The binder covers a largely helical surface on its target, an HTH domain-containing protein from Sphingomonadales. The target's first helix offers a row of hydrophobic side chains, and a second helical stretch and nearby loops add aromatic and charged ones.

The target sequence, which may be a single domain of the protein: MTDRMAKLDCQLALVHALSETTEGLTLDEMAERLGVNRRTAERMRDIIARHFDLDEIADDRRKRFLIRDSLRRVYTRPAPAEVAALQAEVDGQRAAGKEACAAHLASLLAKVTYLRTCM

The starting design, a 77-residue minibinder that meets this surface with its first two helices: DDDDDDEELYSLVAANLRFMIRLLRRHPSGRVKRTVARFASWYEEIVDGDDDDSEAVRRAKRRFQRAVREVRRIAAQ

Folding the sequences together gives this model.
């Protein structure tokens, strides 16, 4: 996996974590979860903040961050045909030997279908 | 090498945006429009790269850029 692909993975993982938390994450918790140092987590948080609405919650001497508007919260009822079409795209990437691409797309598909499984 | 990896990167983010375009067409609410547009904007920043690209990478970049434009066009409706 390339450095750029690893960076994409970390950014996607952070957006996912910030979208799922109700209490928010501190920078130290972001860094620990991603396996990166605090300065790297802060840079990633700053990039995310330029594009998403990052809410801040004061917690003692620290701030916690979360994203209220996420794809998970807007995917309420994907049709079975849509899920099948997305799965077919994942399968196509794997058939073409693009396993890293397929894995990232499968991660997004899992986020979309999570609402169906948990409902 | 780097060109093959860059092609894969741009192909991935283009595929993700095409998926989001399908969602936008099915659920064209203001919230979905805003969320998908934010992802497109974020992808543009995190995949920004050098300009000495192979033809395969340039094609992948064009596919990604077309997907970004389509997201923005639909979100503006």
């Amino acid at each position: 996996m390339t450095d750029r692909m690893a960076k994409l993975d970390c950014q996607l993982a952070l957006v996912h974590a910030l979208s799922e938390t109700t209490e928010g994450l501190t920078l130290d918790e972001m860094a620990e979860r991603l396996g990166v140092n605090r300065r790297t987590a802060e840079r990633m948080r700053d990039i995310i903040a330029r594009h998403f609405d990052l809410d801040e919650i004061a917690d003692d001497r620290r701030k916690r961050f979360l994203i209220r508007d996420s794809l998970r919260r807007v995917y309420t009822r994907p049709a079975p045909a849509e899920v099948a079409a997305l799965q077919a795209e994942v399968d196509g990437q794997r058939a073409a030997g693009k396993e890293a691409c397929a894995a990232h797309l499968a991660s997004l598909l899992a986020k979309v279908t999570y609402l169906r499984t948990c409902m | 090498d780097d060109d093959d990896d860059d092609e894969e990167l741009y192909s991935l983010v283009a595929a993700n945006l095409r998926f989001m375009i399908r969602l936008l067409r099915r659920h064209p609410s203001g919230r979905v429009k805003r969320t998908v547009a934010r992802f497109a904007s974020w992808y543009e920043e995190i995949v920004d790269g050098d300009d000495d690209d192979s033809e395969a990478v340039r094609r992948a970049k064009r596919r990604f850029q077309r997907a970004v434009r389509e997201v923005r066009r639909i979100a503006a409706q």

All structures and binding outcomes here are computed, and none has experimental backing. Each trial alters the baseline, the best design so far, and substitutions always refer to the binder.

Trial 1 makes S41F in helix 2, where the serine hydrogen-bonds to target H51. Judged against the baseline, the variant's predicted hold is far looser. No reliable bound arrangement emerges, and the serine stays. Phenylalanine cannot form that hydrogen bond, and its ring may crowd the histidine.

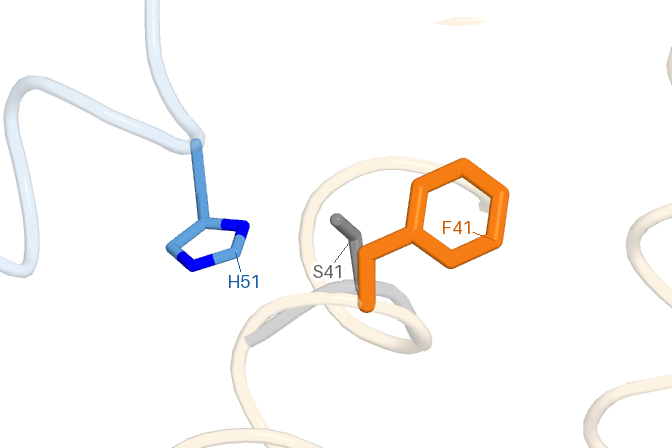
S41F beside target H51, with the old side chain gray, the new one orange and target residues blue. Each close-up shows one of several predicted models, with close polar atoms joined by dashes; the discussion ignores those that don't recur across predictions.

Trial 2 makes D5E in helix 1, where the aspartate only grazes target T2. The modelled hold is essentially unchanged. The longer glutamate rests against target T2 and M5, while binder Y43 loses target L8. These changes may offset each other, and D5 stays.

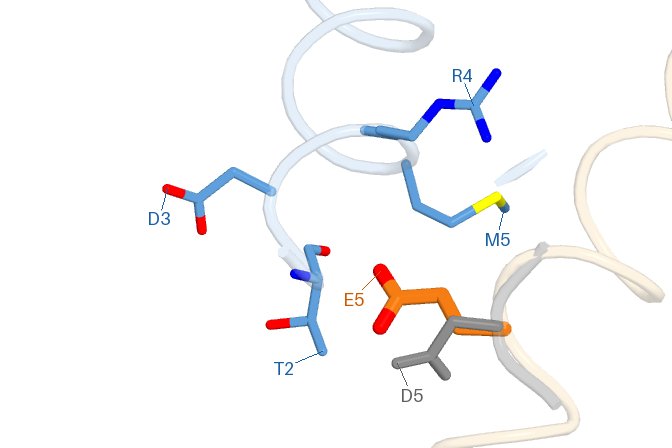
D5E with target T2, D3, R4 and M5, the old binder overlaid on the new pose.

Trial 3 pairs R22A in helix 1 with F39M in helix 2. R22 has no consistent partner, whereas F39 nestles against target V15, F52 and L71. Predicted binding moves sharply downward, leaving no trustworthy pose. Losing a rigid ring from a hydrophobic cluster is a plausible cause, although the two substitutions cannot be separated.

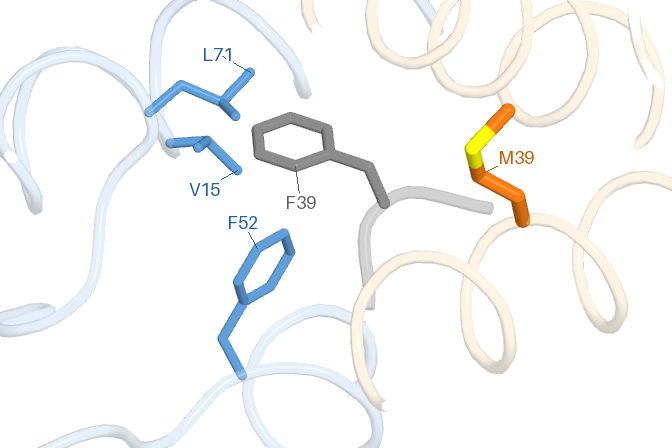
F39M overlaid on the earlier pose, with target V15, F52 and L71.

Trial 4 combines T35I and V36D in helix 2. T35 touches target L71, and V36 makes no lasting contact. The variant is predicted to be much the weaker binder, and its placement is uncertain. Isoleucine may crowd the target loop, or aspartate may put a charge in nonpolar surroundings.

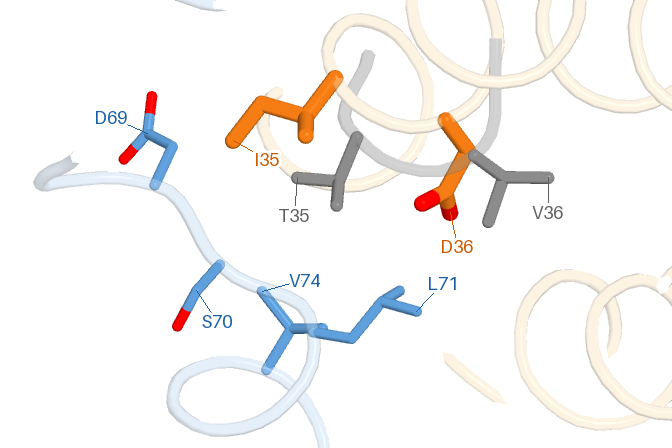
T35I and V36D overlaid on the earlier pose, with target D69, S70, L71 and V74.

Trial 5 combines L12N and F39D. Binder L12, in helix 1, touches target L8 and H104, while F39 meets target V15, F52 and L71. Against the baseline, the computed hold is far looser, with no dependable complex. Both substitutions turn hydrophobic contacts polar, so either could be responsible. The starting design remains the baseline.

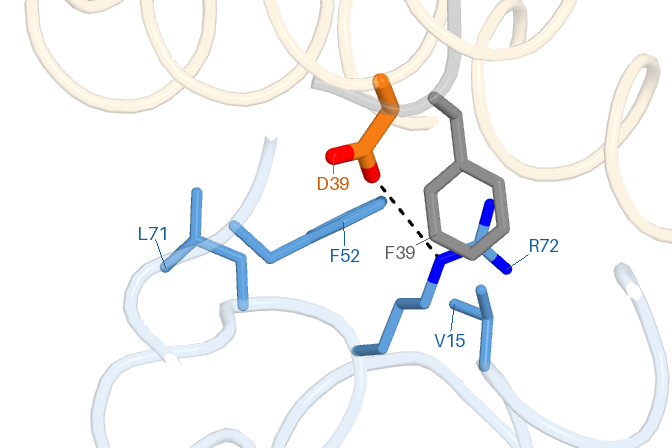
F39D with target V15, F52, L71 and R72.

Trial 6 makes R38S in helix 2. The arginine lies against target H51 and F52 and forms salt bridges with target D53 and D69. In this variant the predicted hold is stronger, and R38S joins the baseline. Serine keeps the F52 contact and hydrogen-bonds to the backbone of target H51. Binder R34 now pairs with target D69, binder T35 bonds to that residue's backbone, and binder E8 reaches target M5. Meanwhile, binder R18, F39 and Y43 lose target E89, L71 and L8, respectively. A small side chain may let the helix seat better, and exposed salt bridges are often worth little because water competes for the charges.

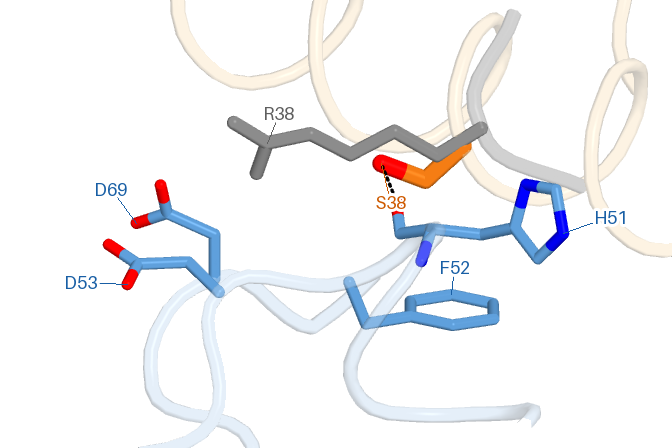
R38S with target H51, F52, D53 and D69.

Trial 7 makes L9A in helix 1, trimming a leucine that touches target R4, M5 and L8. Predicted binding moves in neither direction, and L9 stays. Alanine retains only R4, but binder V47 picks up target L8, which may compensate.

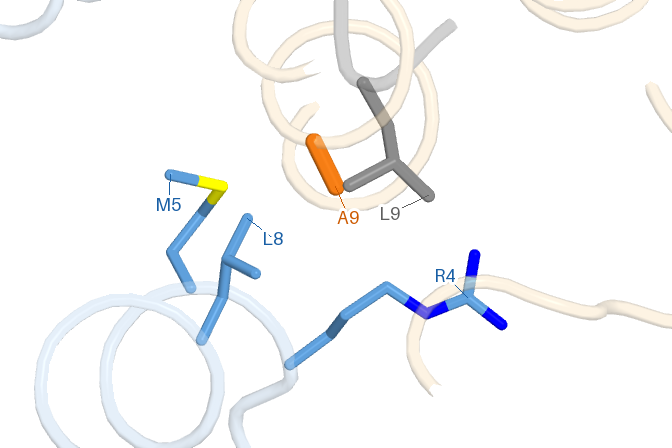
L9A with target R4, M5 and L8.

Trial 8 combines W42Y and I46Y in helix 2. W42 spans target Q11, L12, V15, I48, H51 and F52, and I46 meets target L8 and Q11. The variant is computed to be much the weaker binder, with no convincing pose, and is set aside. Two tyrosines may fit poorly here or bury hydroxyl groups without partners, but neither can be blamed alone.

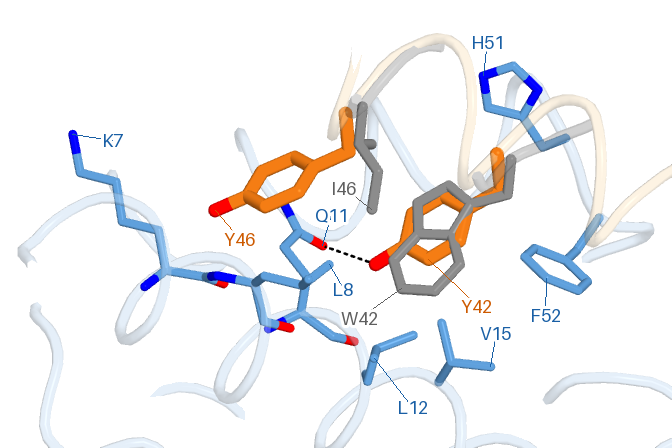
W42Y and I46Y with target K7, L8, Q11, L12, V15, H51 and F52.

Trial 9 makes D48A in a binder loop, where the aspartate just brushes target R4. The modelled hold is neither firmer nor looser, so D48 stays. Alanine's backbone hydrogen-bonds to R4, while binder E8 loses target M5. The acidic side chain seems to contribute little.

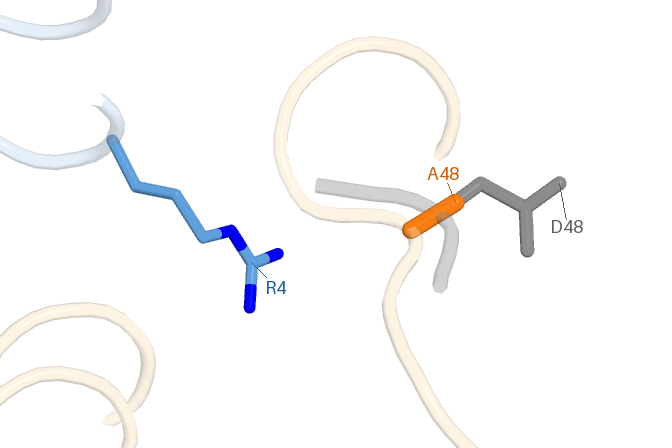
D48A beside target R4.

Trial 10 makes E8D, shortening a helix 1 residue that rests on target M5. The predicted hold is about the same, and E8 stays. Aspartate touches target C101 instead. Binder E7 and R18 gain salt bridges to target K98 and E89, and binder T35 reaches target V74. The contacts do not explain why these additions bring no benefit.

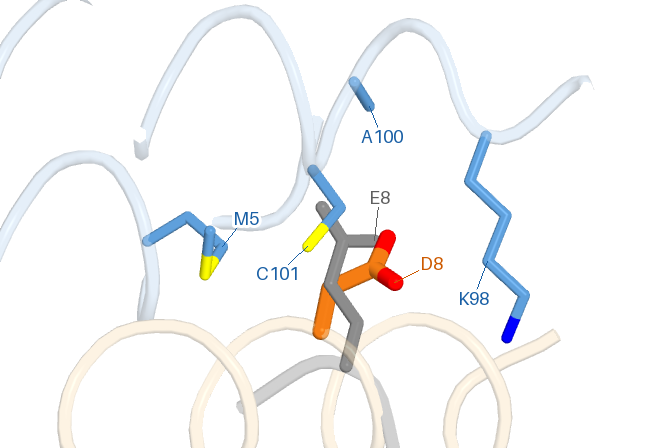
E8D with target M5, K98, A100 and C101.

Trial 11 pairs D5E with R34L. D5 now lies against target T2, and R34, in helix 2, forms a salt bridge with target D69. Predicted binding falls steeply, no reliable pose is found, and neither substitution is kept. D5E alone is neutral in trial 2, which casts suspicion on exchanging the arginine for a hydrophobic residue, though that comparison uses an earlier baseline.

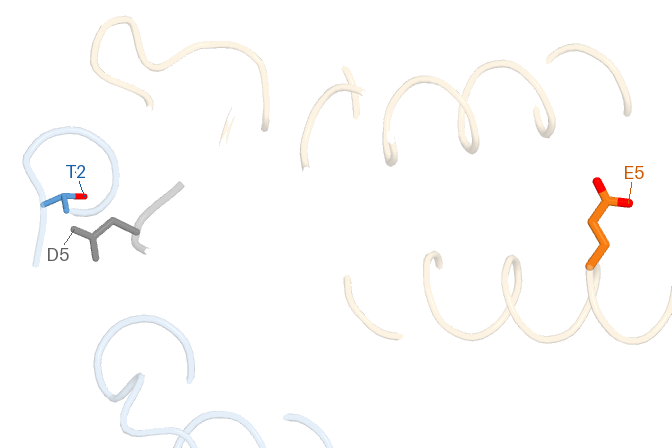
D5E overlaid on the earlier pose, beside target T2.

Trial 12 combines L23R in helix 1 with W42L in helix 2. L23 touches target Y75, and W42 covers the broad patch of target Q11, L12, V15, I48, H51 and F52. The variant is predicted to be the stronger binder, and both substitutions enter the baseline. R23 hydrogen-bonds to the backbone of target R73, and L42 keeps only target H51 and F52. The binder shifts, bringing its L12 onto target Y114 and its T35 and V36 onto target V74. Binder R34 and T35 give up their bonds to target D69, so those appear dispensable in this pose. A smaller hydrophobic residue may allow the binder to resettle while arginine secures the loop, but the credit belongs to the pair.

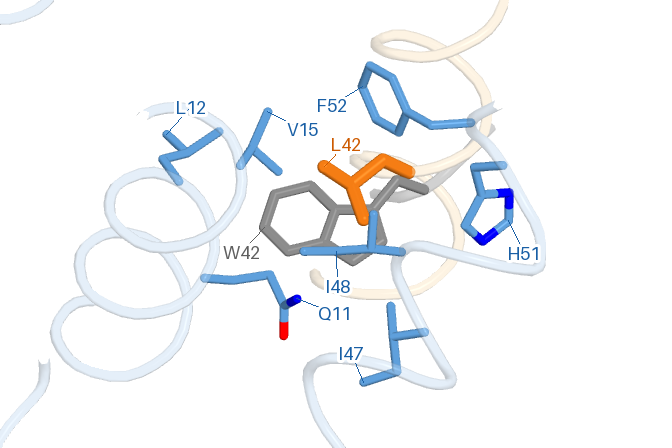
W42L with target Q11, L12, V15, I47, I48, H51 and F52.

Trial 13 makes L12F, where the binder's leucine now touches target Y114. Against the new baseline, the predicted hold is neither firmer nor looser, and the leucine stays. The ring reaches target M5, L8, L12, Y114 and L115. There appears to be room here, with little reward for filling it.

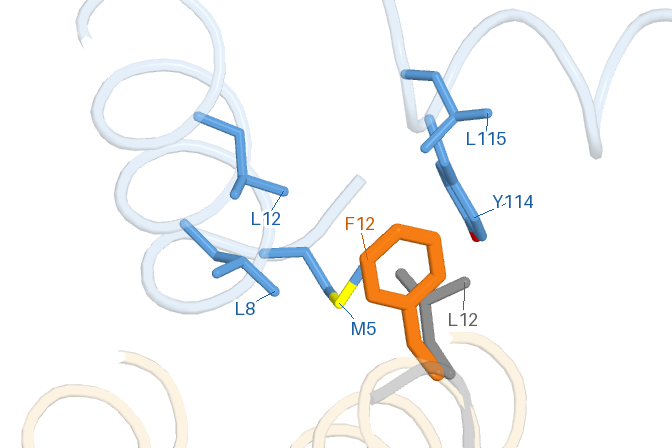
L12F with target M5, L8, L12, Y114 and L115.

Trial 14 pairs N16Q in helix 1 with R31E in helix 2. N16 has no regular partner in this pose, while R31 lies against target D69 and forms a salt bridge with it. The computed hold is essentially unchanged, and neither is kept. Q16 reaches target Y114, and E31 bonds to the backbone of target S70 while sitting near the like charge of D69. Binder R34 takes over the salt bridge, and binder L12 and T35 gain target M5 and L71. These adjustments may absorb the charge reversal.

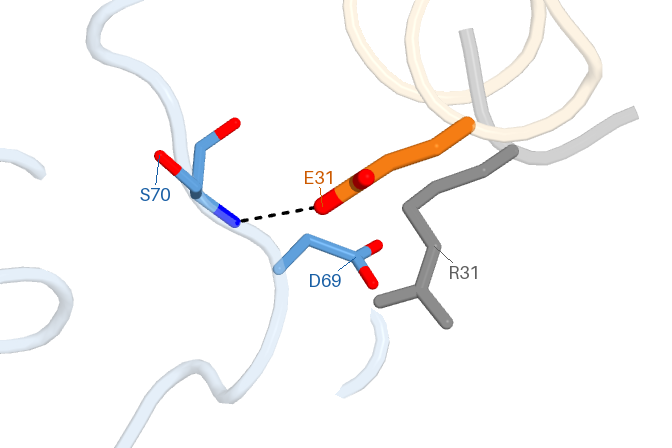
R31E with target D69 and S70.

Trial 15 makes Y10F in helix 1, removing the hydroxyl from a tyrosine that skims target R4. Predicted binding stays level, and Y10 remains. Phenylalanine finds no consistent partner, though binder L12 gains target M5. The position is probably peripheral.

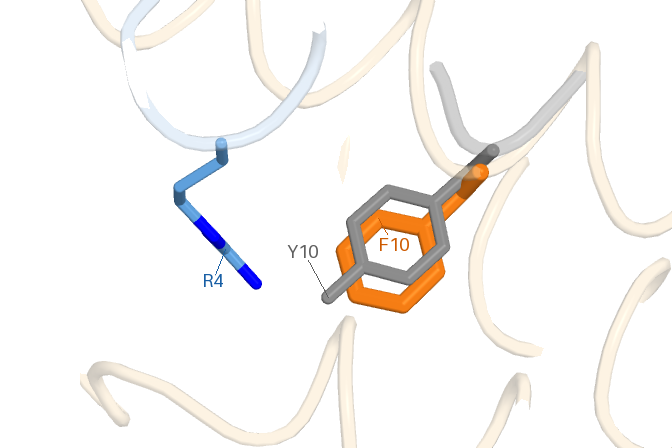
Y10F beside target R4.

Trial 16 makes L12Y, again replacing the leucine that meets target Y114. The variant is modelled as neither stronger nor weaker and is not carried forward. Tyrosine lies on target M5, L8 and L12 instead, and binder R34 pairs with target D69. As with phenylalanine, a ring seems to be accommodated without adding much.

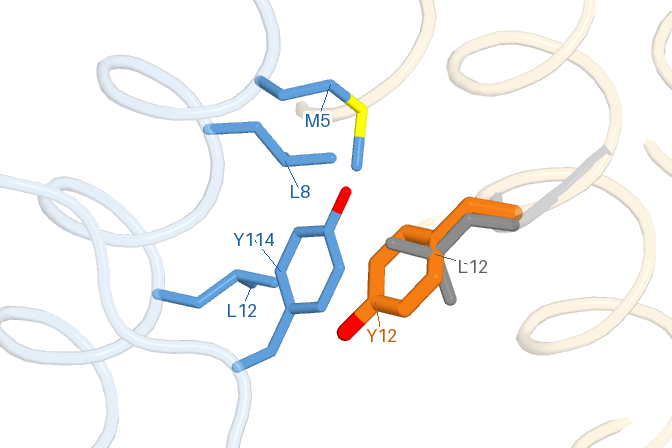
L12Y with target M5, L8, L12 and Y114.

Trial 17 makes D5S. The aspartate now touches target M1 and T2 and hydrogen-bonds to the T2 backbone. Compared with the baseline, the expected hold is about as firm, and D5 stays. Serine retains only M1, and binder L12 loses target Y114. Chain ends are often mobile, which may make contacts there cheap to lose.

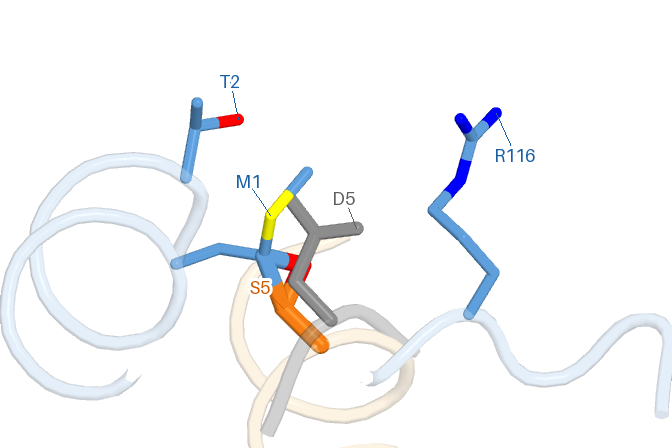
D5S with target M1, T2 and R116.

Trial 18 repeats L9A on the current baseline, where the leucine still touches target R4, M5 and L8. The predicted hold is about the same, and L9 stays. Alanine keeps R4 and M5, and the binder shifts so that its D5 touches target R4 and bonds to the backbones of both residues. Binder L12 and R31 stop packing against target Y114 and D69. Rearrangement again seems to cover for the shorter side chain.

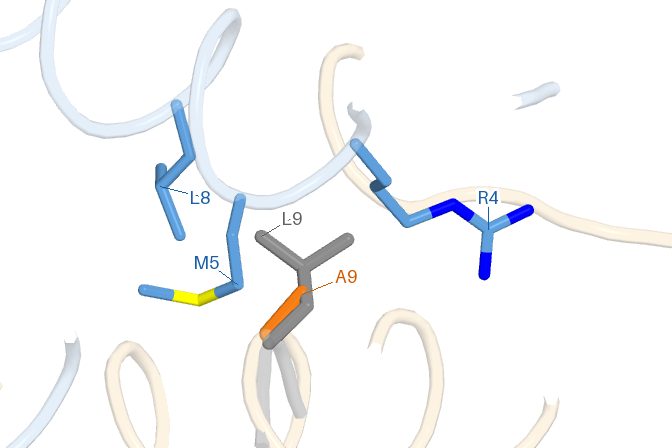
L9A with target R4, M5 and L8, the old binder overlaid on the new pose.

Trial 19 makes R31Q, removing the charge that pairs with target D69. Computed binding moves neither up nor down, and R31 stays. Glutamine still touches D69 and bonds to the backbone of target S70. The pose shifts, and binder E8 and L12 lose target M5 and Y114. As in trial 14, binder R34 takes up the salt bridge, suggesting that either arginine can serve.

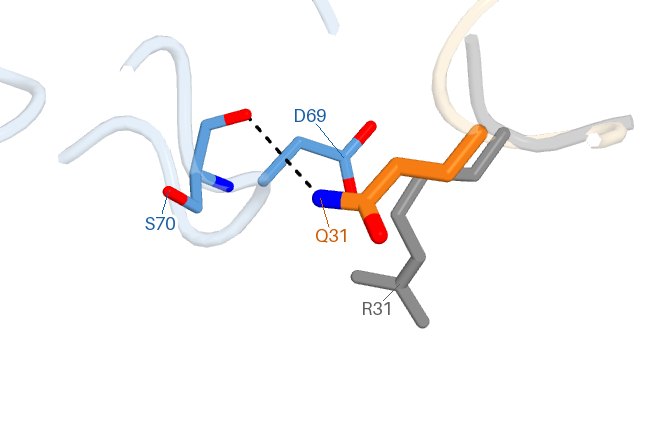
R31Q with target D69 and S70.

The best design overall comes from trial 12 and carries L23R, R38S and W42L. It is predicted to bind far better than the starting design, and its interface is modelled with confidence.

Its sequence: DDDDDDEELYSLVAANLRFMIRRLRRHPSGRVKRTVASFASLYEEIVDGDDDDSEAVRRAKRRFQRAVREVRRIAAQ

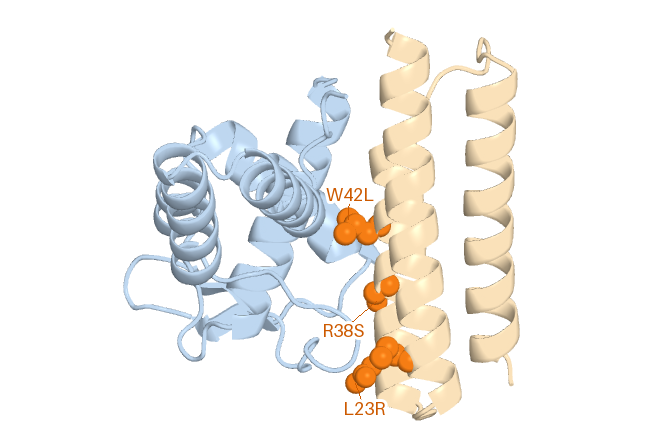
The whole final complex, with the target pale blue, the binder pale orange and the side chains of L23R, R38S and W42L as orange spheres.

The predictions favor a hydrophobic center on helix 2. Binder F39 lies against target L12, V15, F52, L71 and Y75, supported by binder L42 on target H51 and F52 and by binder Y43 and I46 on target L8. Binder M20, T35 and V36 cover target V74. Around target H51, the favored binder residues are small hydrogen-bonding ones, S38 and S41, with E45 nearby also pairing with target R50. Leucine at binder position 42 is favored together with arginine at 23, which reaches the backbone of target R73.

Binder positions 5, 8, 9, 10, 12, 16, 31 and 48 tolerate the substitutions tried without predicted gain, even when contacts are added. The predictions argue against a bulky ring at 41. With less certainty, because the substitutions come in pairs, they also argue against replacing F39, placing tyrosines at both 42 and 46, combining isoleucine at 35 with aspartate at 36, and putting leucine at 34.